The target is a bacterial protein of the YceI family. Its site is built mostly from beta strands, bordered by loops and a short helical turn, and is rich in methionine.

Target sequence: MTMNTPMGPQTGDLKLTSNGDTLEGTMVGPQGEVALEDGKIDGDNLTWKVTAAQMNMVIEFKATVDGDKMTGEAELGSFGKATLEATRA

The starting design is an 89-residue minibinder with one strand and four helices at or near the interface.

Starting sequence: SNELVAWKIKAAAGGATDAELVASLILHMFFSQRVLEEPEYLLELFREVARRAKDPEIIRKAKEMVVYYLRSFGDPEFDRVAEKVEAEQ

The predicted pose of the binder on its target:
């Protein structure tokens, strides 16, 4: 997972596994893995949450998969929403 | 489906929103090895957010988030950087 940000690119891994309508997985970085929470699959639409305990916040994600691409948004609490894009590794 | 997913956050040319600046800061806190090795780098990233963001409340909240993060490590070097972040503006 490679991310181009306004302050430079960042790379990390998002590992996803489906089990029926349930989405499970982890976000992986140099600090370790953070499990996804409340993951749901509805067709091509995915939703999940990440508890960023070290930042004292919960981030909510909504995304749509289209082939090898994923697009969506992250709700960053009171900071607002940011868009996300991902490609299949 | 069992997939490793890579993502790319859309970079805003010359006019990143406050939310996108904060998202970039959060991604660095999650994924940057350099932040772990050199916490002063996170101070520099926060300064960039403070310089570019429009909403003073976003800057204040980002400061609180960064300080909370730095102090979560229980490490004197990270604590010293947290003090510098608190002293900004």

Every structure and outcome here is a computed prediction, untested by experiment. Each mutant is made from the current lead, initially the starting design, and its substitutions carry forward only if predicted binding improves.

## Mutant 1: A19G

Binder A19, in helix 1, rests against target G80. Is A19G predicted to bind worse than the current lead?

Result: No, they're comparable. Glycine only grazes target F79 and G80, and the pose shifts. The alanine's methyl group seems to contribute little.

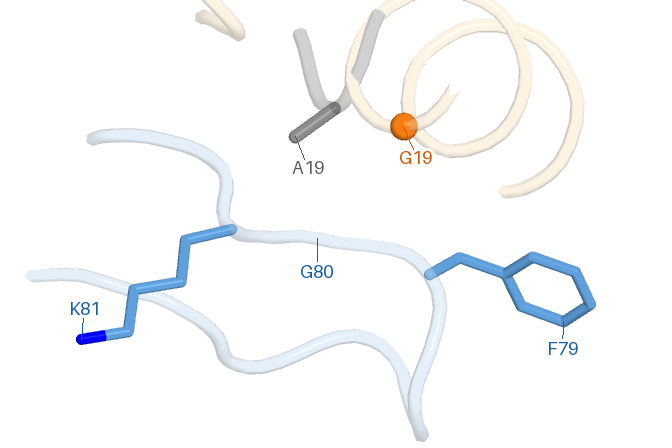
A19G beside target F79, G80 and K81, with the old side chain gray, the new one orange and target residues blue. Each close-up shows one of several predicted models, with close polar atoms joined by dashes; the discussion ignores those that don't recur across predictions.

## Mutant 2: F31I

Binder F31, in helix 1, lies across target M3, T11, G12, M27, V28 and G29. Would you keep F31I or drop it?

Result: Either way; predicted binding holds steady, so the lead stays. In a shifted pose, isoleucine covers a narrower patch, target Q10, T11 and G12. A smaller hydrophobic side chain apparently suffices.

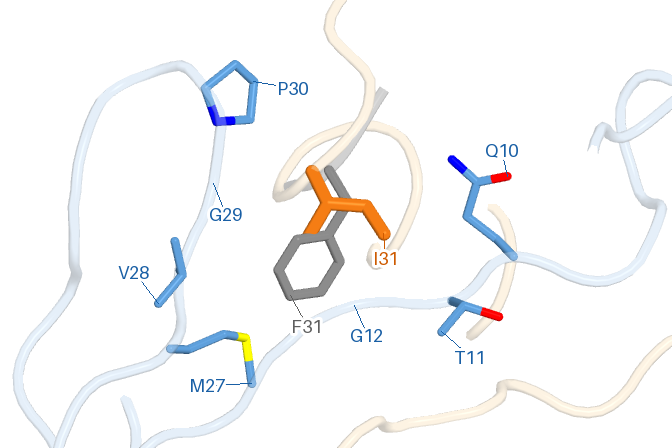
F31I with target Q10 to G12 and M27 to P30.

## Mutant 3: Y69G

Binder Y69, in helix 4, hydrogen-bonds to target Q31 and sits against target Q54, with which it shares a backbone hydrogen bond. Should Y69G go into affinity maturation?

Result: No; it is predicted to undermine binding severely. The binder can't be placed reliably, so there are no new contacts to read. Glycine removes the ring and may also loosen the helix that positions the backbone bond.

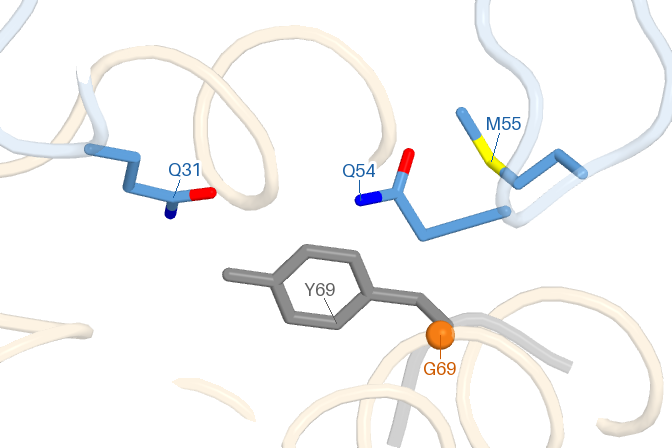
Y69G near target Q31, Q54 and M55.

## Mutant 4: F73H

Binder F73, in helix 4, just brushes target Q31 and Q54. We need a binder at least as good as the current lead. Does F73H clear that bar?

Result: Yes, it matches the lead in predicted binding, without replacing it. Histidine makes the same glancing contacts, suggesting that this edge position tolerates a more polar ring.

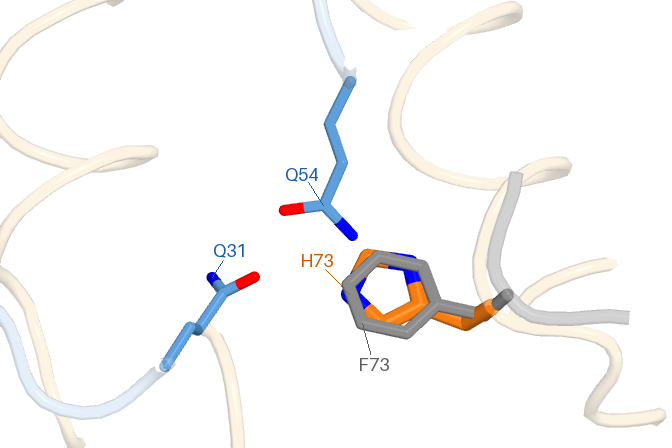
F73H beside target Q31 and Q54.

## Mutant 5: F31I and F73N

Binder F31 covers the patch around target G12 and M27, while binder F73 skims target Q31 and Q54. Is F31I with F73N expected to bind worse than the current lead?

Result: Yes, worse. Binder I31 meets only target Q10, and N73 finds no lasting partner. Since F31I alone is tolerated, the cost probably comes from asparagine or from losing both rings together.

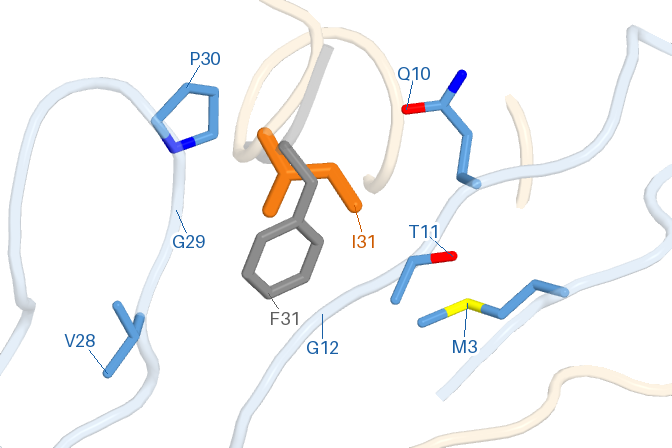
F31I with target M3, Q10 to G12 and V28 to P30.

## Mutant 6: Q33D and Y68N

Binder Q33, in helix 2, hardly reaches target P30, while Y68, in helix 4, leans on target Q54, M55 and N56. Would you keep Q33D with Y68N or drop it?

Result: Drop it; predicted binding suffers. The pose shifts and binder D33 settles against target P30, but N68 retains only a faint contact with target Q54. Losing the tyrosine's broad surface is a plausible cause, though neither substitution is tested alone.

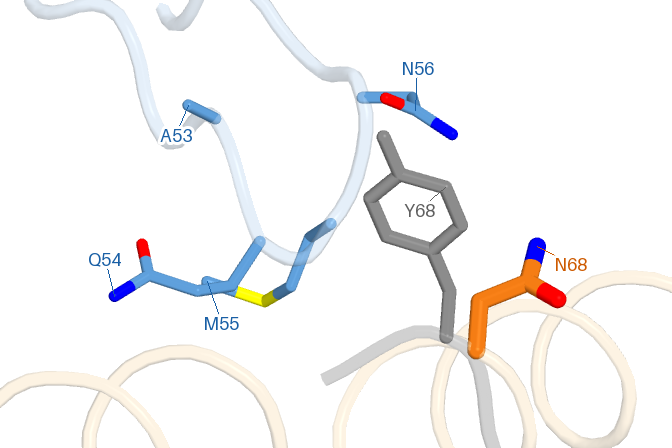
Y68N beside target A53, Q54, M55 and N56.

## Mutant 7: L27P

Binder L27, within helix 1, contacts target M3. Does L27P belong in an affinity-maturation round?

Result: No; it appears to weaken modelled binding. Proline touches target M3, T5 and Q10, but the pose shifts and the binder strand changes backbone partners. Proline lacks the amide hydrogen that a helix needs, so it probably distorts this one.

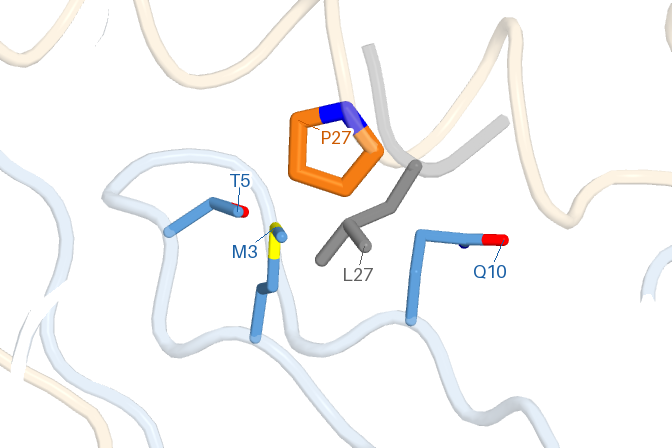
L27P near target M3, T5 and Q10.

## Mutant 8: I9N and Y68Q

Binder I9, on the strand, lightly touches target N4 and T83, and binder Y68 covers target Q54 to N56. Does I9N with Y68Q at least equal the current lead?

Result: No, predicted binding falls short. Binder N9 lies against target M3 and N4, and Q68 keeps the tyrosine's partners, so these contacts don't explain the loss. Either new amide may be costly to bury.

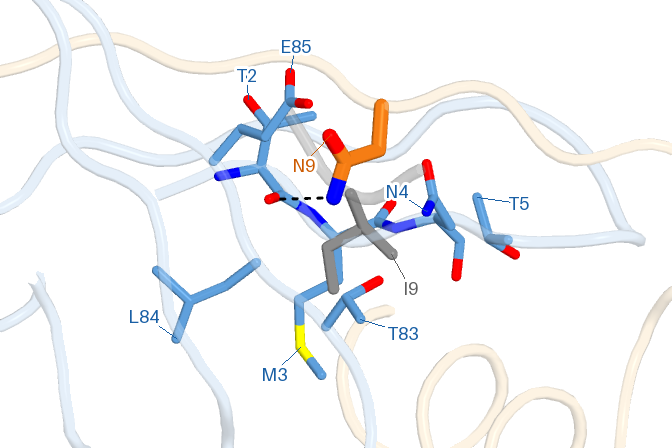
I9N among target T2 to T5 and T83 to E85.

## Mutant 9: F30L

Binder F30, in helix 1, nestles among target M27, A52 and M55. Is F30L a weaker predicted binder than the current lead?

Result: No, they're about level, and the lead stays. Leucine keeps only target M55, which binder Y69 now touches too. Hydrophobic character may matter more here than the ring itself.

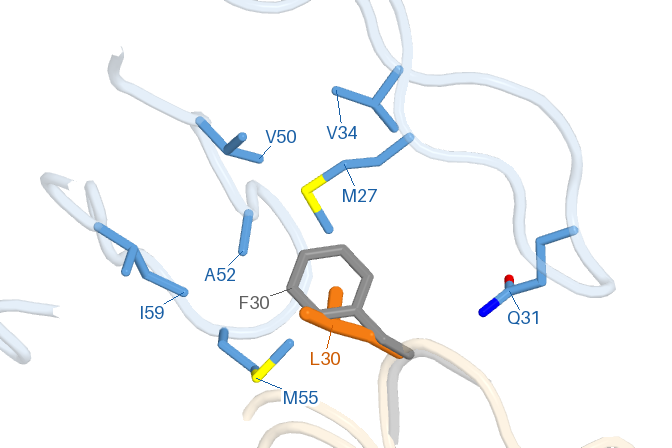
F30L with target residues including M27, V34, V50, A52 and M55.

## Mutant 10: S24T

Binder S24, in helix 1, sits against target T5 and hydrogen-bonds to it. Would you keep S24T or drop it?

Result: Keep it; predicted binding improves greatly, and this becomes the current lead. Threonine leaves target T5 for M7, whose greasy side chain may suit the added methyl group. Binder L27 gains target Q10, and binder L45 gains target P6.

The strand rearranges too: binder W7 leaves target M3 and now lies among target L16, V65 and M70. The benefit may therefore come from a broader reseating of the binder as much as from the methyl's own contact.

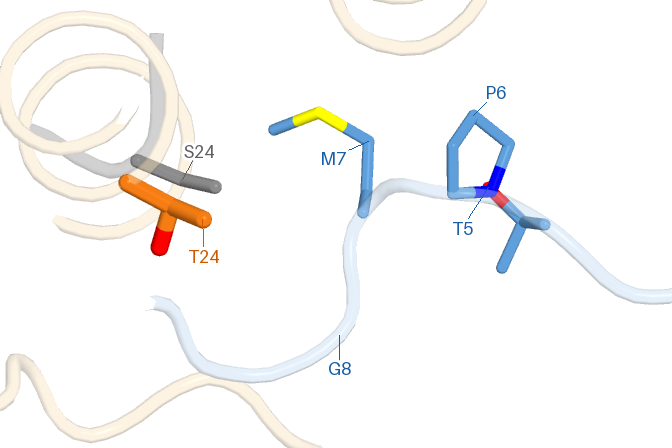
S24T beside target T5, P6, M7 and G8.

## Mutant 11: W7E and F31M

Binder W7 now pairs its backbone with target L14 and contacts target L16, V65, D68 to M70 and A86 to R88. Binder F31 covers target Q10 to G12, M27 and V28. Should W7E with F31M go into affinity maturation?

Result: No; predicted binding falls sharply. Binder E7 has no stable target contact, and M31 keeps just target G12 and M27. A charge is probably unwelcome in tryptophan's largely hydrophobic pocket, although F31M may share the blame.

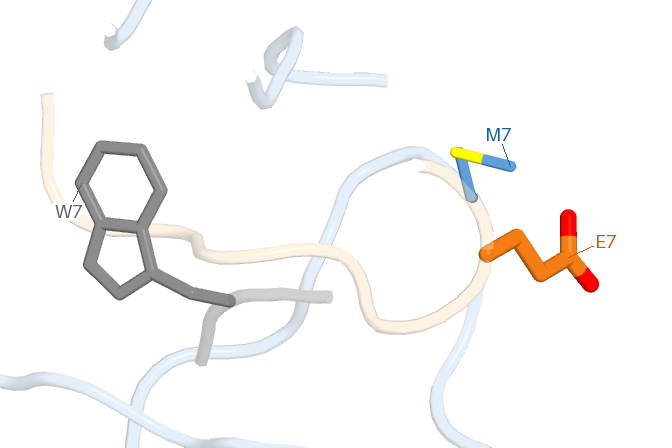
W7E with target M7, the old binder laid onto the new pose.

## Mutant 12: W7Y

Binder W7 fills the pocket around target L16, V65 and M70. If the bar is the current lead, does W7Y clear it?

Result: Yes, predicted binding matches, though the lead keeps tryptophan. Tyrosine preserves the backbone bond to target L14 and contacts with L16, M70 and A86 to R88, while giving up V65, D68 and K69. A smaller aromatic ring seems to cover enough of the pocket.

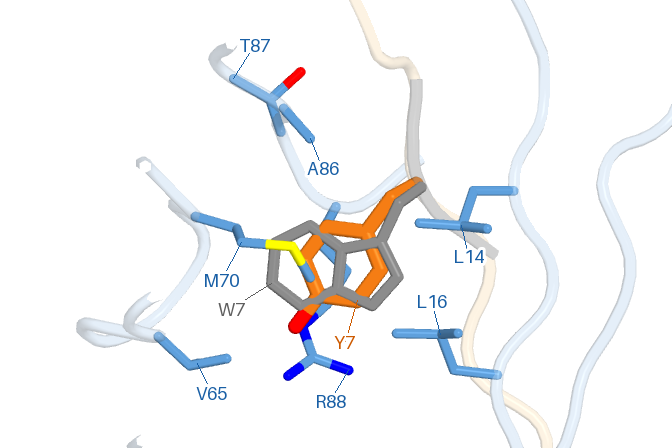
W7Y among target L14, L16, V65, M70 and A86 to R88.

## Mutant 13: Y68L and Y69T

Binder Y68 rests on target Q54 to N56, and its neighbor Y69 holds target Q54 through packing and a backbone hydrogen bond. Is Y68L with Y69T predicted to bind worse than the current lead?

Result: Yes, far worse, and no trustworthy arrangement of the complex emerges. The two effects can't be separated, but the resemblance to Y69G suggests that a small residue struggles to replace the ring at binder position 69.

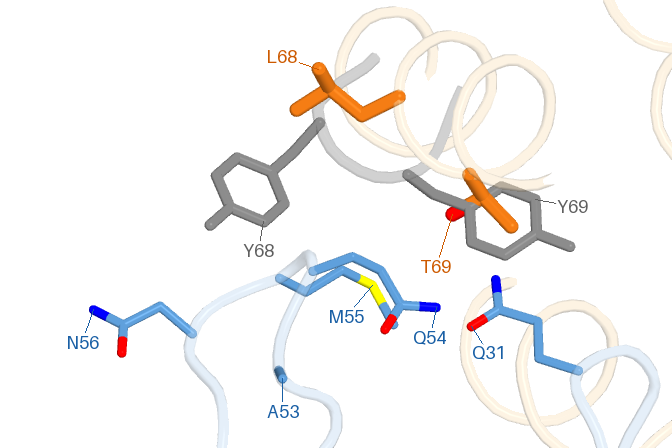
Y68L and Y69T near target Q31 and A53 to N56.

## Mutant 14: M29F and R52K

Binder M29, in helix 1, meets target M55, while R52, in helix 3, grazes target M7. Would you keep M29F with R52K or drop it?

Result: Drop it; computed binding suffers. Binder F29 still meets target M55, and K52 makes no consistent contact. Elsewhere the binder loses packing against target G80, V28 and Q31. The rigid ring may nudge helix 1 out of place, but lysine could also contribute.

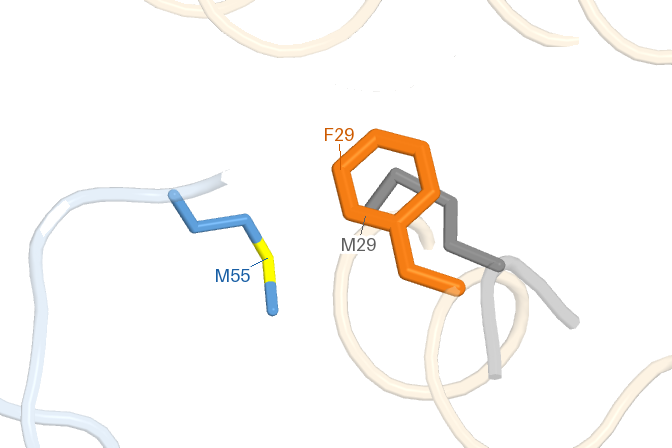
M29F beside target M55.

## Mutant 15: K10G and L27G

Binder K10, on the strand, shares a backbone hydrogen bond with target E85, and binder L27 rests against target Q10. Should K10G with L27G go into affinity maturation?

Result: Yes; it is predicted to boost binding, and both substitutions join S24T in the current lead. Binder G10 keeps the backbone bond, while G27 scarcely reaches target Q10. Binder H28 gains a hydrogen bond to the backbone of target G8, binder F30 reaches target V34, and binder E48 meets target P6.

Removing bulk may let neighboring residues settle closer, and glycine at 27, unlike proline, retains its amide hydrogen. Neither substitution can be credited alone.

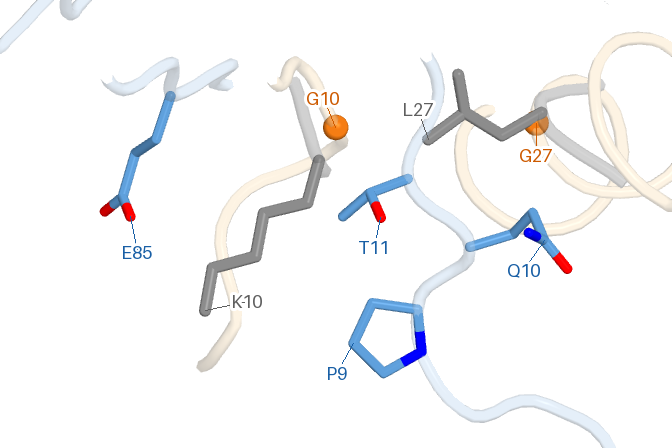
K10G and L27G with target P9, Q10, T11 and E85.

## Mutant 16: A6L

Binder A6, on the strand, pairs its backbone with target A89. Does A6L give a binder at least as good as the current lead?

Result: Yes, it ties in predicted binding, so the lead is unchanged. Leucine keeps the bond and adds side-chain contact with target D13 and A89. This position probably works mainly through its backbone.

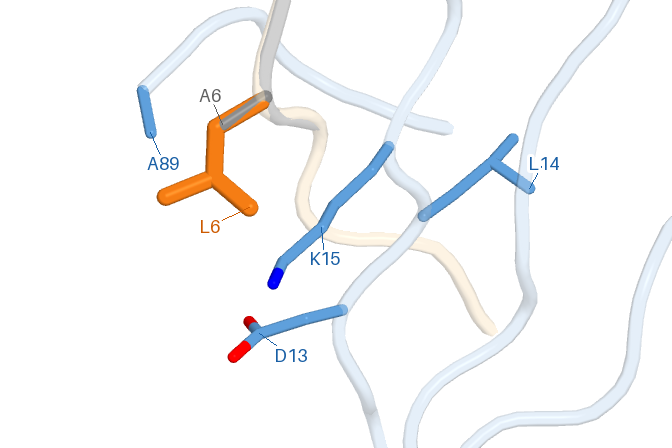
A6L near target D13, L14, K15 and A89.

## Mutant 17: W7Y

In the lead carrying both new glycines, binder W7 still occupies the pocket lined by target L16, V65 and M70. Is W7Y expected to bind worse in this setting?

Result: No, they're comparable, and tryptophan stays. Tyrosine again bonds to the backbone of target L14 and touches L16, M70 and A86 to R88, supporting the idea that either ring serves.

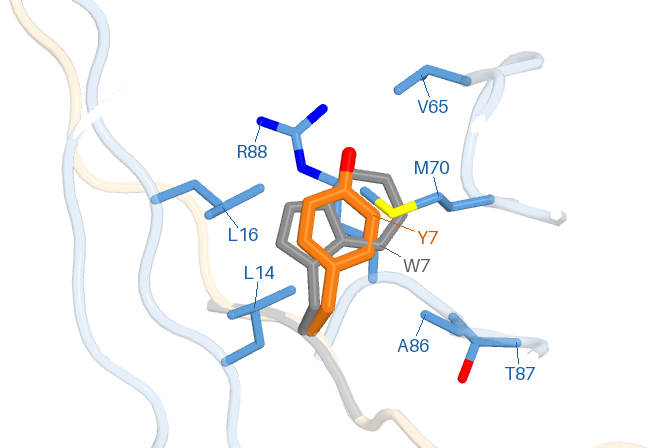
W7Y surrounded by target L14, L16, V65, M70 and A86 to R88.

## Mutant 18: F30M

Binder F30 now contacts target M27, V34, V50 and M55. Would you keep F30M or drop it?

Result: Either way; predicted binding hardly moves, and the lead retains phenylalanine. Methionine holds target M27 and M55 but misses the valines. As with leucine, partly filling this hydrophobic patch seems sufficient.

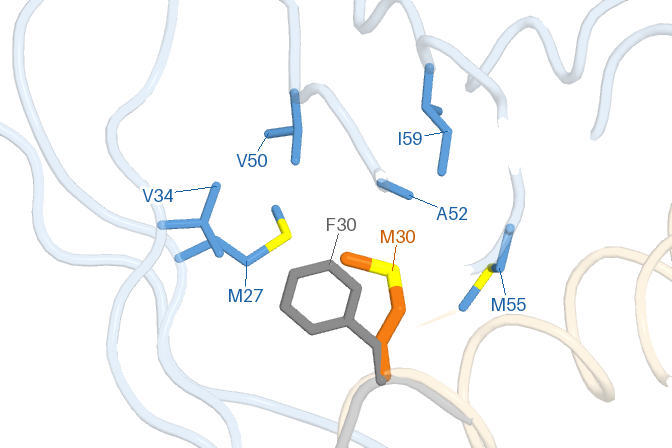
F30M among target M27, V34, V50, A52, M55 and I59.

## What the target wants

The best design is mutant 15, carrying K10G, S24T and L27G. It is predicted to bind far better than the start, with a confidently modelled interface.

Final sequence: SNELVAWKIGAAAGGATDAELVATLIGHMFFSQRVLEEPEYLLELFREVARRAKDPEIIRKAKEMVVYYLRSFGDPEFDRVAEKVEAEQ

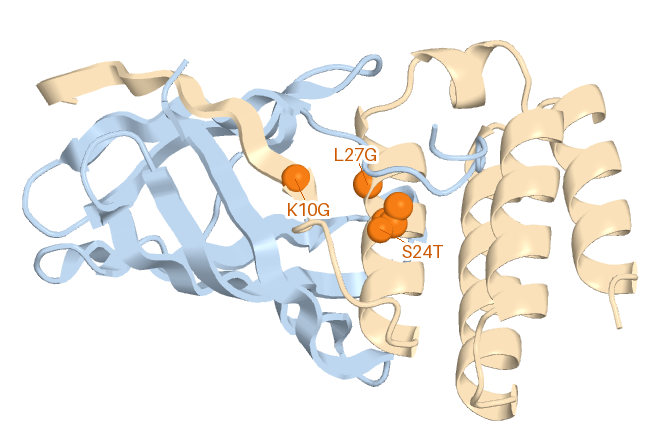
The final complex, with the target pale blue, the binder pale orange and side chains that differ from the start as orange spheres.

The predictions favor a binder strand whose backbone pairs with target G12, L14 and L16 on one side and T83, E85, T87 and A89 on the other. Binder position 7 suits an aromatic ring, tryptophan or tyrosine, against target L16 and M70. Extra bulk at position 6 brings no clear gain.

In binder helix 1, they favor threonine at 24 beside target M7, the only single substitution to give a large gain. Glycine at 27 is favored together with glycine at strand position 10. Positions 30 and 31 face the region around target M27 and G12 and accept other hydrophobic side chains: leucine or methionine at 30, isoleucine at 31.

In binder helix 4, they favor tyrosines at 68 and 69 against target Q54 to N56, with the firmest evidence for Y69. Binder I58, K61 and M65 also cover target F79, though no mutant tests them.

The predictions argue against proline at binder position 27 and glycine at 69. Less certainly, because these come from paired substitutions, they also discourage a negative charge at 7, replacing Y68, combining M29F with R52K, and removing the rings at 31 and 73 together.